Editing a minibinder against Kurthia MutT

The target is the DNA mismatch repair protein MutT from Kurthia, or possibly one domain of it: MHKRSAIILIEQGCVALIKRVKNGRRYYTFPGGKVEEDETVEAAAKREAFEELGLVVAIGNCLITVPYDGTQYYYYATRQSGIFGQGTGEEFVDMRAEDTYEAVWMPLQALRQHDIIPIEVVEKVLEQEGLYET

The starting design is a 68-residue helical minibinder: MTESERLLKEVRRILRELLDNFTLTDEEAQGGFQLFQAVRRARGDDEESVAKIREAAAKIAEVRAAHQ

Backbone model:
């Protein structure tokens, strides 16, 4: 069973996401990744926020878990230190890989207009933030 | 497991230790993030890739020492 941990970081009405391009498909995920051996789910969320966003975060409540080839945990987080993305809005391309990714801020009002995986987390975030159904 | 994979796993272990025990300053986080991204681009077991990962490990150890 695999575990994944990810964060929901909201600042000034925007949520932090990772924009991915893989096999010509553009989509977004919440910052996160695989929980490593001897690592708690919360510690993985904090580590992945650093690795993907450049931020040191405090991990708050788990908003939702999603069953997908194991369990995925989605935690609210708040920034303690660091500078988002370090101004690297330009994608960097791994010359040996076809994939690219970029940390972005997306307005909460725009979440339904983009391919964000998984949709269950988007709907729960919008519900929690009072933006569910206009 | 390749040597670069092993070293990257060690770098991540030290990073977890730092994040668990104290809050990095903005400068430490910025420098660490930039270095970590360079390490992720340096994949494989060629001399350049291993050297970049060793450099990241050394830098992270310096940050750890500064907080002790």
């Amino acid at each position: 069973m695999h575990k994944r941990s990810a964060i929901i970081l909201i600042e000034q009405g925007c949520v932090a996401l990772i924009k991915r391009v893989k096999n010509g498909r553009r989509y977004y995920t919440f910052p996160g990744g695989k929980v490593e051996e001897d690592e708690t789910v919360e510690a993985a969320a904090k580590r992945e926020a650093f690795e993907e966003l450049g931020l040191v975060v405090a991990i708050g409540n788990c908003l939702i878990t999603v069953p997908y080839d194991g369990t995925q945990y989605y935690y609210y987080a708040t920034r303690q230190s660091g500078i988002f993305g370090q101004g690297t809005g330009e994608e960097f391309v791994d010359m040996r890989a076809e994939d690219t990714y970029e940390a972005v801020w997306m307005p909460l009002q725009a979440l339904r207009q983009h391919d964000i995986i998984p949709i269950e987390v988007v709907e729960k975030v919008l519900e929690q933030e009072g933006l569910y159904e206009t | 497991m390749t040597e670069s994979e092993r070293l990257l796993k060690e770098v991540r272990r030290i990073l977890r230790e730092l994040l668990d025990n104290f809050t990095l300053t903005d400068e430490e986080a910025q420098g660490g993030f930039q270095l970590f991204q360079a390490v992720r681009r340096a994949r494989g077991d060629d001399e350049e890739s291993v050297a970049k990962i060793r450099e990241a490990a050394a830098k992270i150890a310096e940050v750890r020492a500064a907080h002790q």

The site includes a target helix bearing Lys46, Arg47, Phe50 and Glu51, the nearby Val56, and a loop around Gly82. The binder meets it with its first two helices. All structures and outcomes here are computed, and none has been confirmed by experiment. Each mutant adds edits to the baseline, the best binder so far, and they carry forward only if it improves on that baseline.

Is there any binding penalty from Ala29→Phe? Prediction: yes, a penalty. Ala29, in the binder's second helix, lightly brushes target Phe50, Gly54, Val56 and Gly82. With phenylalanine the binder cannot be placed reliably, which suggests that the ring is too large for this space.

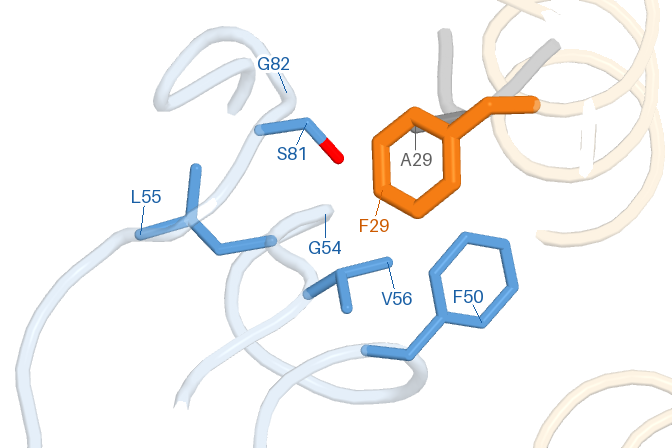
Ala29→Phe near target Phe50, Val56 and Gly82, with the old side chain gray, the new one orange and target residues blue. The close-ups each come from a single predicted structure, whose polar contacts are dashed; the text counts only contacts that most of the models share.

Could Arg12→Asn, Leu19→Asp and Ala29→Gly weaken the interaction? Prediction: yes, they likely weaken it greatly. In the baseline's first helix, Arg12 forms a salt bridge with target Glu51, and Leu19 rests against target Lys46, Arg47, Phe50 and Val56. The mutant's placement is uncertain. A charge beside that partly oily patch could be costly, though any of the edits may contribute.

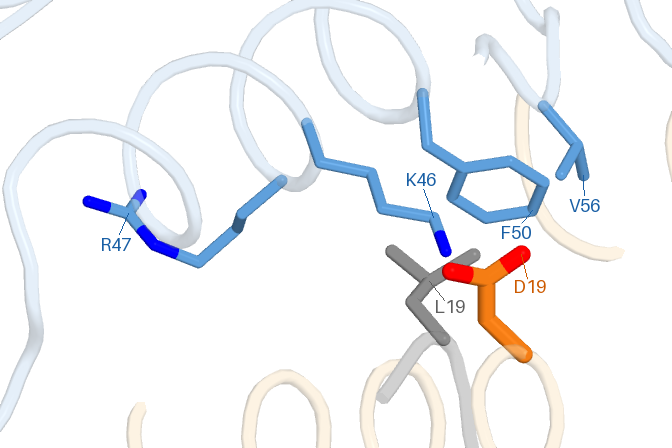
Leu19→Asp beside target Lys46, Arg47, Phe50 and Val56.

Should Thr23→Pro and Arg40→Lys go into the affinity-maturation round? Prediction: optional; binding seems unaffected, and the baseline stays. Proline gives up the binder loop's faint contact with target Val56, Gln80 and Ser81. In the second helix, lysine only grazes target Tyr101, where arginine made a hydrogen bond. A new hydrogen bond from binder Gln37 to the backbone of target Glu51 may compensate.

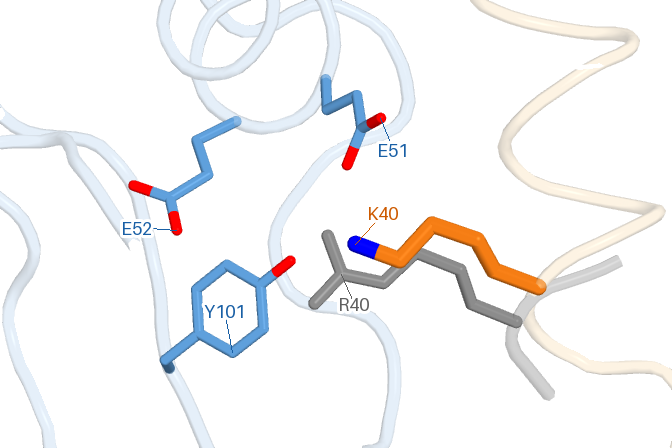
Arg40→Lys with target Glu51, Glu52 and Tyr101.

Does Phe33→Tyr hurt or help binding? Prediction: neither. This second-helix ring still lies against target Glu51, Leu53, Gly54 and Gly85, though no longer against Glu52 and Gln86. The added hydroxyl appears to be tolerated without bringing a benefit.

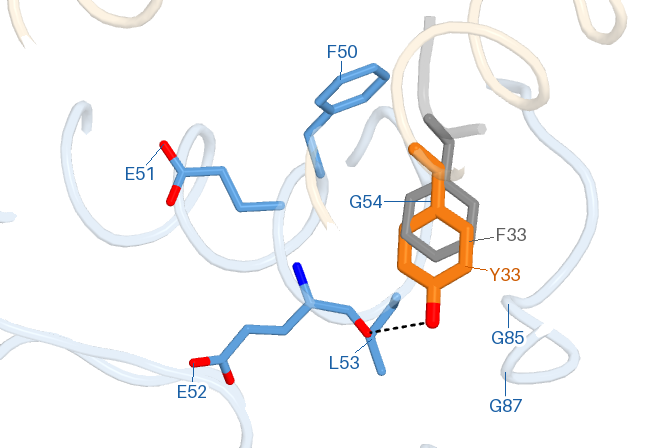
Phe33→Tyr among target Glu51, Leu53, Gly54 and Gly85.

Are Arg12→Asn, Leu19→Glu and Ala29→Asn likely to hurt the interaction? Prediction: yes, badly. No dependable arrangement of the complex emerges. Asparagine cannot replace the salt bridge to target Glu51, and binder positions 19 and 29 become polar where they faced target Phe50 and Val56. Both are plausible costs, and this mutant cannot separate them.

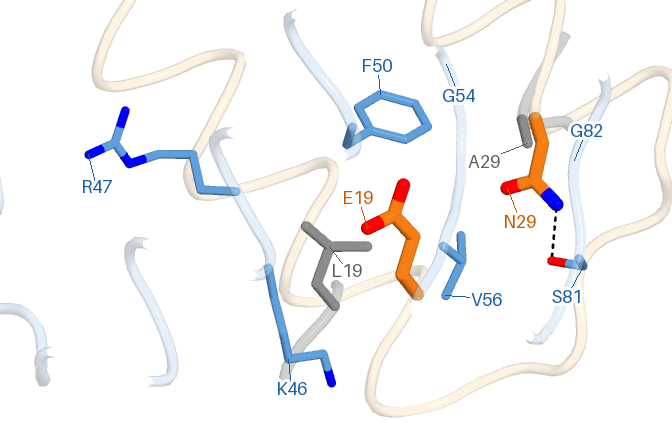
Leu19→Glu and Ala29→Asn around target Lys46, Phe50, Val56 and Gly82.

Do Arg12→Ile and Asp46→Asn carry a binding penalty? Prediction: yes, they do. The binder's position on the target becomes unclear. Its loop residue Asp46 had no lasting target contact, so suspicion falls on losing Arg12, whose pairing with target Glu51 may outweigh repulsion from target Arg47.

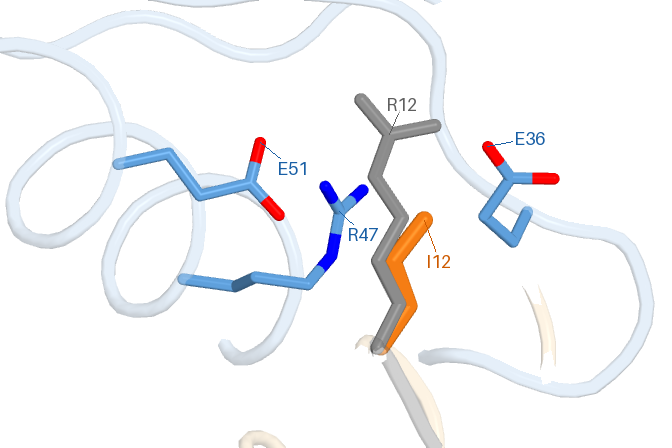
Arg12→Ile near target Glu36, Arg47 and Glu51.

Could Gly32→Ser weaken the interaction? Prediction: unlikely; it should strengthen it. Glycine in the binder's second helix hardly reaches target Phe50, whereas serine sits against the ring. A small side chain may fill a gap and also steady the helix, since glycine is unusually flexible. This mutant becomes the baseline.

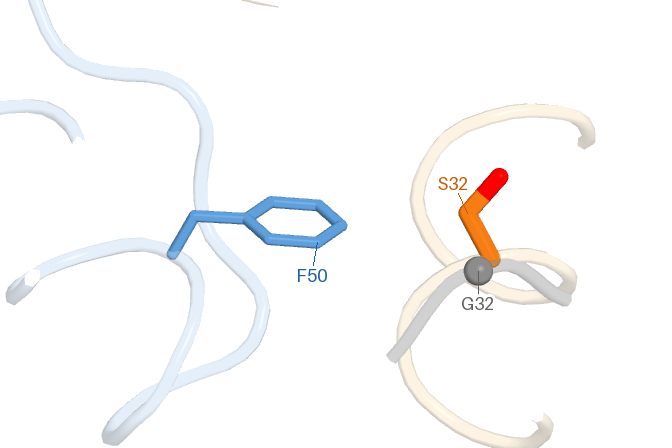
Gly32→Ser next to target Phe50.

Do Leu19→Val, Gln30→Met and Phe33→Ile belong in affinity maturation? Prediction: no; they seem to undermine binding severely. In the baseline, Leu19 and Phe33 both press on target Phe50, while Gln30 skims target Ile83. The mutant has no trustworthy fit. Valine and isoleucine branch close to the backbone and may not reach the surfaces that leucine and phenylalanine covered.

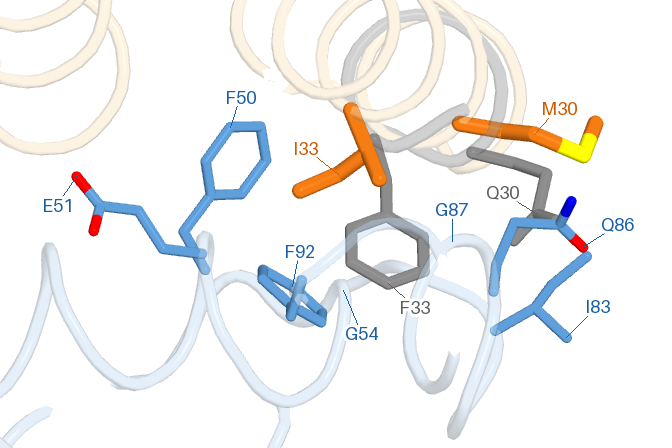
Phe33→Ile and Gln30→Met with target Phe50, Gly54, Ile83 and Phe92.

Do Ala29→Val, Phe33→Trp and Arg40→Lys hurt or help binding? Prediction: they help. Valine nestles against target Phe50, Val56, Ser81 and Gly82, which alanine only brushed. Tryptophan covers target Phe50, Glu51, Gly54, Gly85 and Thr88, and hydrogen bonds to the backbone of Phe50 and Glu51. Unlike phenylalanine, it has a ring NH to donate. Lysine loses arginine's contact with target Phe92.

Elsewhere, binder Asp20 gains a salt bridge to target Lys46, and binder Asp26 and Gln30 settle against target Gly82 and Ile83, while binder Arg16 and Leu19 lose some contacts. Fuller packing probably explains the gain, though no single edit can claim it. All three enter the baseline.

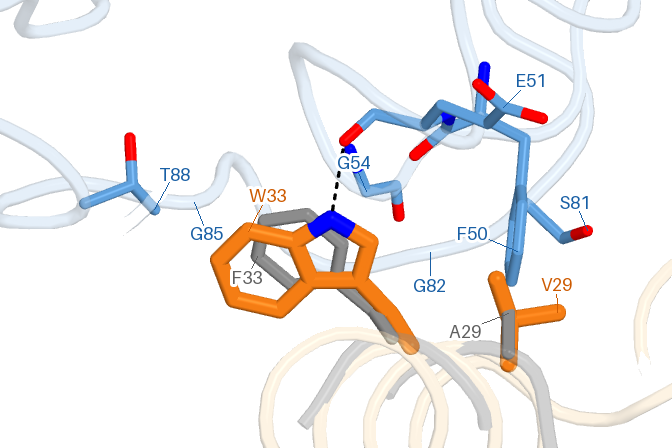
Phe33→Trp and Ala29→Val with target Phe50, Glu51, Gly82 and Thr88.

Is Asp20→Val likely to hurt the interaction? Prediction: yes, it likely does. The salt bridge from the binder's first helix to target Lys46 disappears, and valine finds no stable contact in its place. The charge pair therefore seems useful.

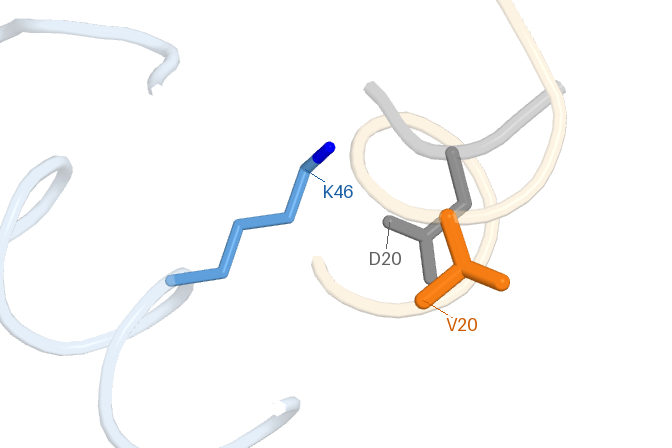
Asp20→Val opposite target Lys46.

Any binding penalty from Val29→Ala and Ile53→Gln? Prediction: yes, a penalty. Alanine retreats to light contact with target Phe50, Val56, Ser81 and Gly82. Binder Asp20 loses its salt bridge, although Arg16 and Leu19 recover contacts. Position 53, in the binder's third helix, stays off the interface, making the smaller side chain at 29 the likelier cause.

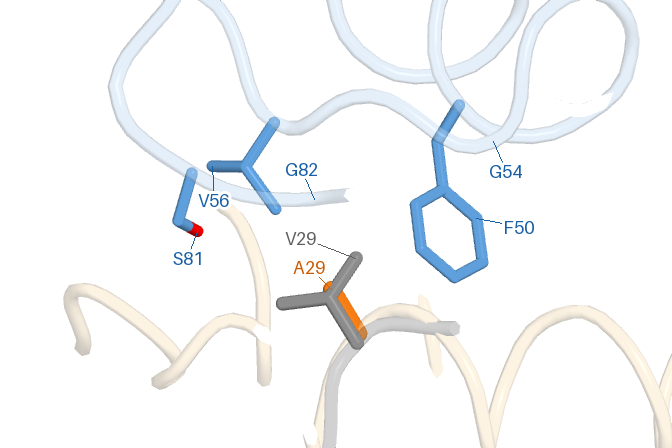
Val29→Ala beside target Phe50, Val56, Ser81 and Gly82.

Could Leu24→Ile and Phe36→Leu weaken the interaction? Prediction: yes, and by a lot. Binder Leu24, in a loop, only grazed target Ser81, while second-helix Phe36 leaned on target Glu51. The mutant cannot be positioned with confidence. Losing the flat ring or reshaping the loop could each matter, even though both replacements are hydrophobic.

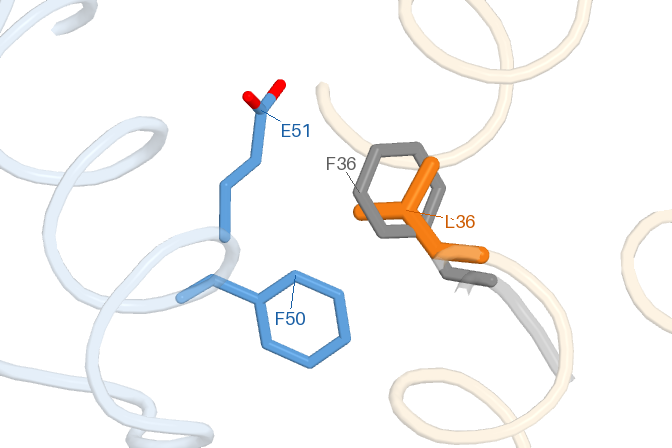
Phe36→Leu near target Phe50 and Glu51.

Should Leu8→Met, Glu10→Leu and Phe22→Pro go into affinity maturation? Prediction: optional; binding seems unchanged, so the baseline stays. The first-helix positions 8 and 10 remain out of steady contact, and the loop proline just reaches target Gln80. The binder shifts, gaining salt bridges from its Lys9 and Arg12 to target Glu37 and Glu36, and contact between its Leu19 and target Lys46. Losses at target Glu51 and Ile83 may cancel these gains.

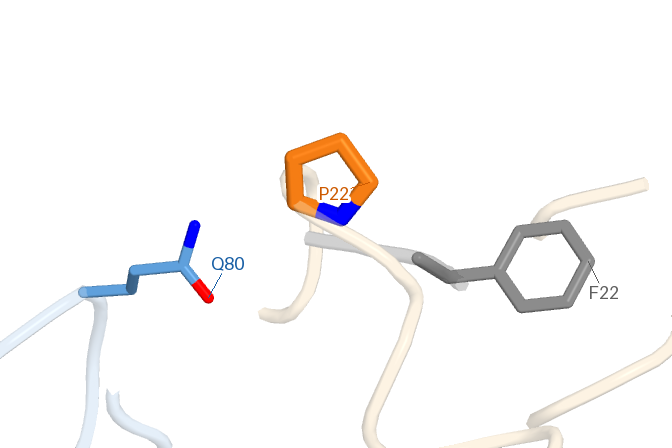
Phe22→Pro near target Gln80, with the old binder laid onto the new pose.

Do Val29→Ala, Ser32→Gly and Trp33→Phe hurt or help binding? Prediction: they hurt it greatly. Alanine and glycine make only glancing contact with target Phe50, and phenylalanine lacks tryptophan's hydrogen bonds to the target backbone. Binder Asp20, Asp26 and Gln30 also lose contacts. Binder Leu19 and Leu24 return to target Val56, apparently without making up the difference.

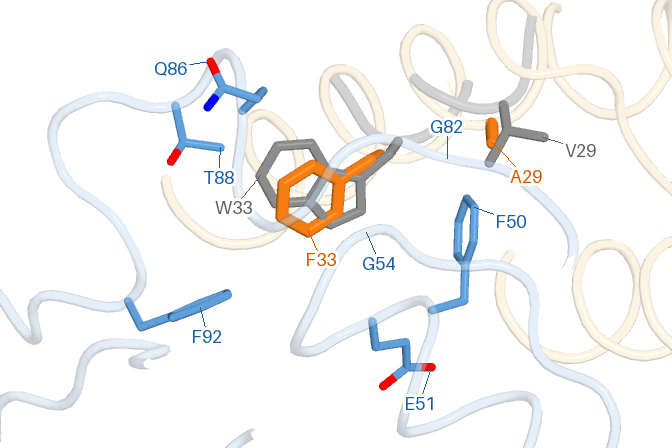
Trp33→Phe and Val29→Ala with target Phe50, Glu51, Gly54 and Gly82.

Is Asp26→Tyr likely to harm the interaction? Prediction: yes, severely. Early in the binder's second helix, Asp26 hydrogen bonds to the backbone of target Gly82 and fits against Gly82 and Ile83. Tyrosine leaves the docking uncertain, perhaps because its bulky ring cannot reproduce that close polar fit.

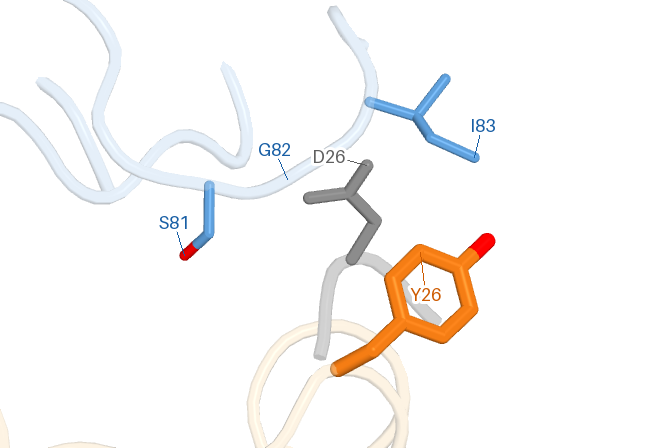
Asp26→Tyr beside target Ser81, Gly82 and Ile83.

Is there a binding penalty from Glu10→Leu alone? Prediction: none, and no bonus either. Neither side chain at this first-helix position engages the target consistently, which may be why removing the charge matters so little.

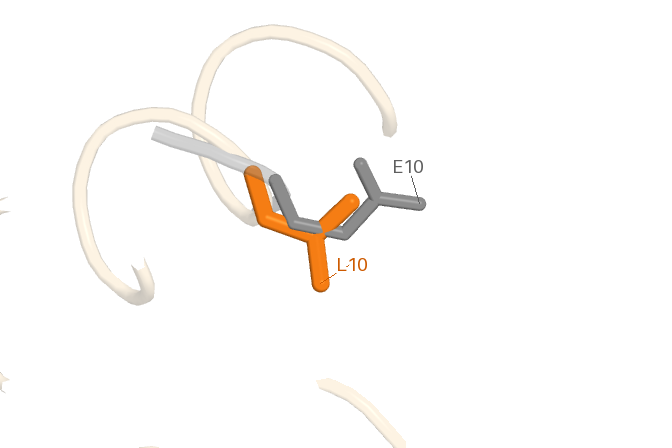
Glu10→Leu, with no target residue close enough to draw.

Could Arg12→Lys, Leu24→Phe and Trp33→Phe weaken the interaction? Prediction: yes, they likely weaken it sharply. No convincing bound position emerges. Lysine keeps the charge that paired with target Glu51 but changes its geometry, the binder's loop gains bulk near target Ser81, and its position 33 loses the ring NH. Their separate costs are unknown.

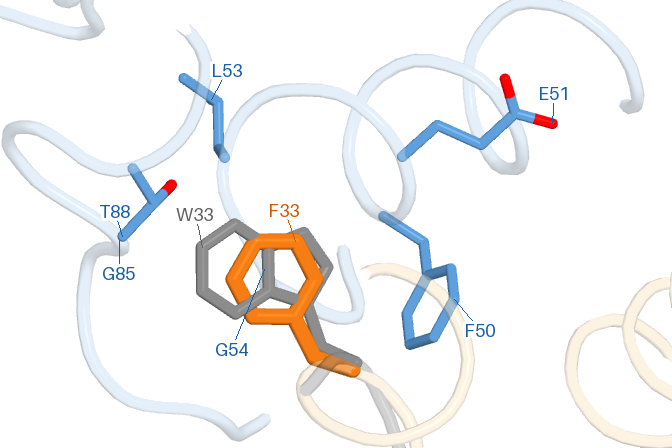
Trp33→Phe among target Phe50, Glu51, Gly85 and Thr88.

Should Glu47→Pro and Ala57→Ile go into affinity maturation? Prediction: yes; they seem to boost binding. Both lie in the binder's third helix, without sustained target contact before or after, and binder Asp20 even loses its salt bridge to target Lys46. The contacts do not explain the gain. Both edits join the baseline.

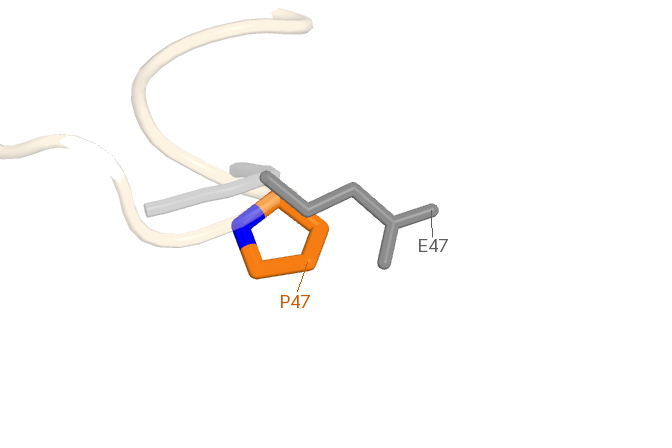
Glu47→Pro, with no target residue near enough to show.

Do Val50→Ile and Ile53→Gln hurt or help binding? Prediction: they help. These third-helix binder positions also stay off the interface, but the salt bridge from binder Asp20 to target Lys46 returns, possibly through an indirect adjustment of the helices. Both edits are kept. That Gln53 is acceptable here further suggests Val29→Ala caused the loss when they were paired.

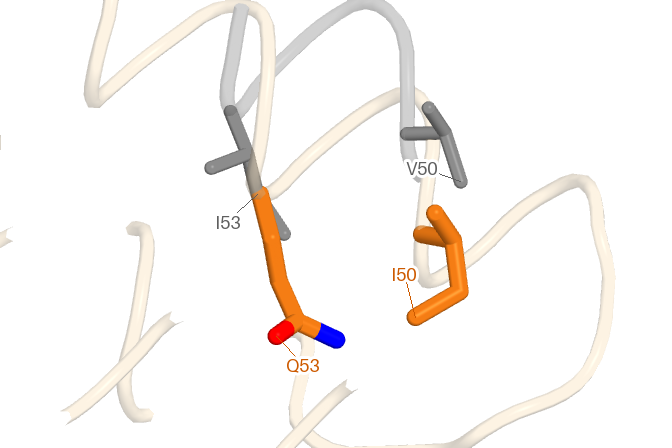
Val50→Ile and Ile53→Gln, with no target residue within drawing range.

The best design overall carries Ala29→Val, Gly32→Ser, Phe33→Trp, Arg40→Lys, Glu47→Pro, Val50→Ile, Ile53→Gln and Ala57→Ile. Its interface is modelled with confidence, and it is predicted to bind far better than the start. Its sequence is: MTESERLLKEVRRILRELLDNFTLTDEEVQGSWQLFQAVKRARGDDPESIAKQREAIAKIAEVRAAHQ

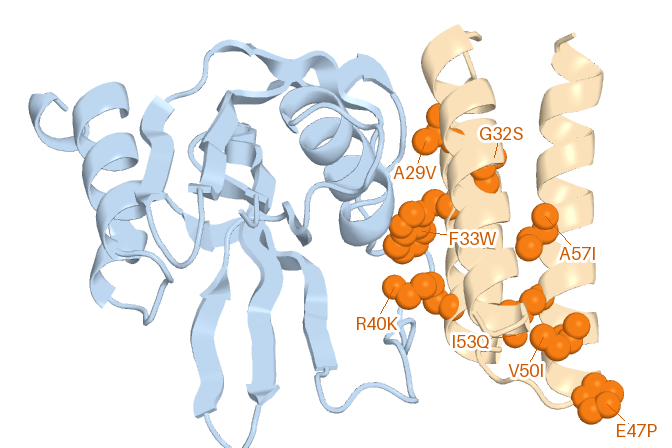
The whole final complex, with the target pale blue, the binder pale orange and side chains that differ from the start as orange spheres.

The predictions favor a binder that surrounds target Phe50 with well-sized hydrophobic side chains: Leu15 and Leu19 from the first helix, and Val29 and Trp33 from the second. Tryptophan also offers hydrogen bonding to the target backbone, although its benefit appears only alongside other edits. At binder position 32, serine is preferred to glycine.

Around that center, they favor matched polar partners: binder Arg12 with target Glu36 and Glu51, binder Arg16 with target Glu39, binder Asp20 with target Lys46, and binder Asp26 with the backbone of target Gly82. The two aspartates have support from single edits. Binder Gln30 against target Ile83, and binder Phe36 and Gln37 at target Glu51, extend the interface.

The clearest things to avoid are large rings at binder positions 26 and 29 and loss of the acid at 20. Combined edits also argue against polar residues at 19 and 29, nonaromatic residues at 33 and 36, and replacing Arg12. Binder position 10 tolerates leucine, and third-helix edits can improve predicted binding without making steady contact with the target.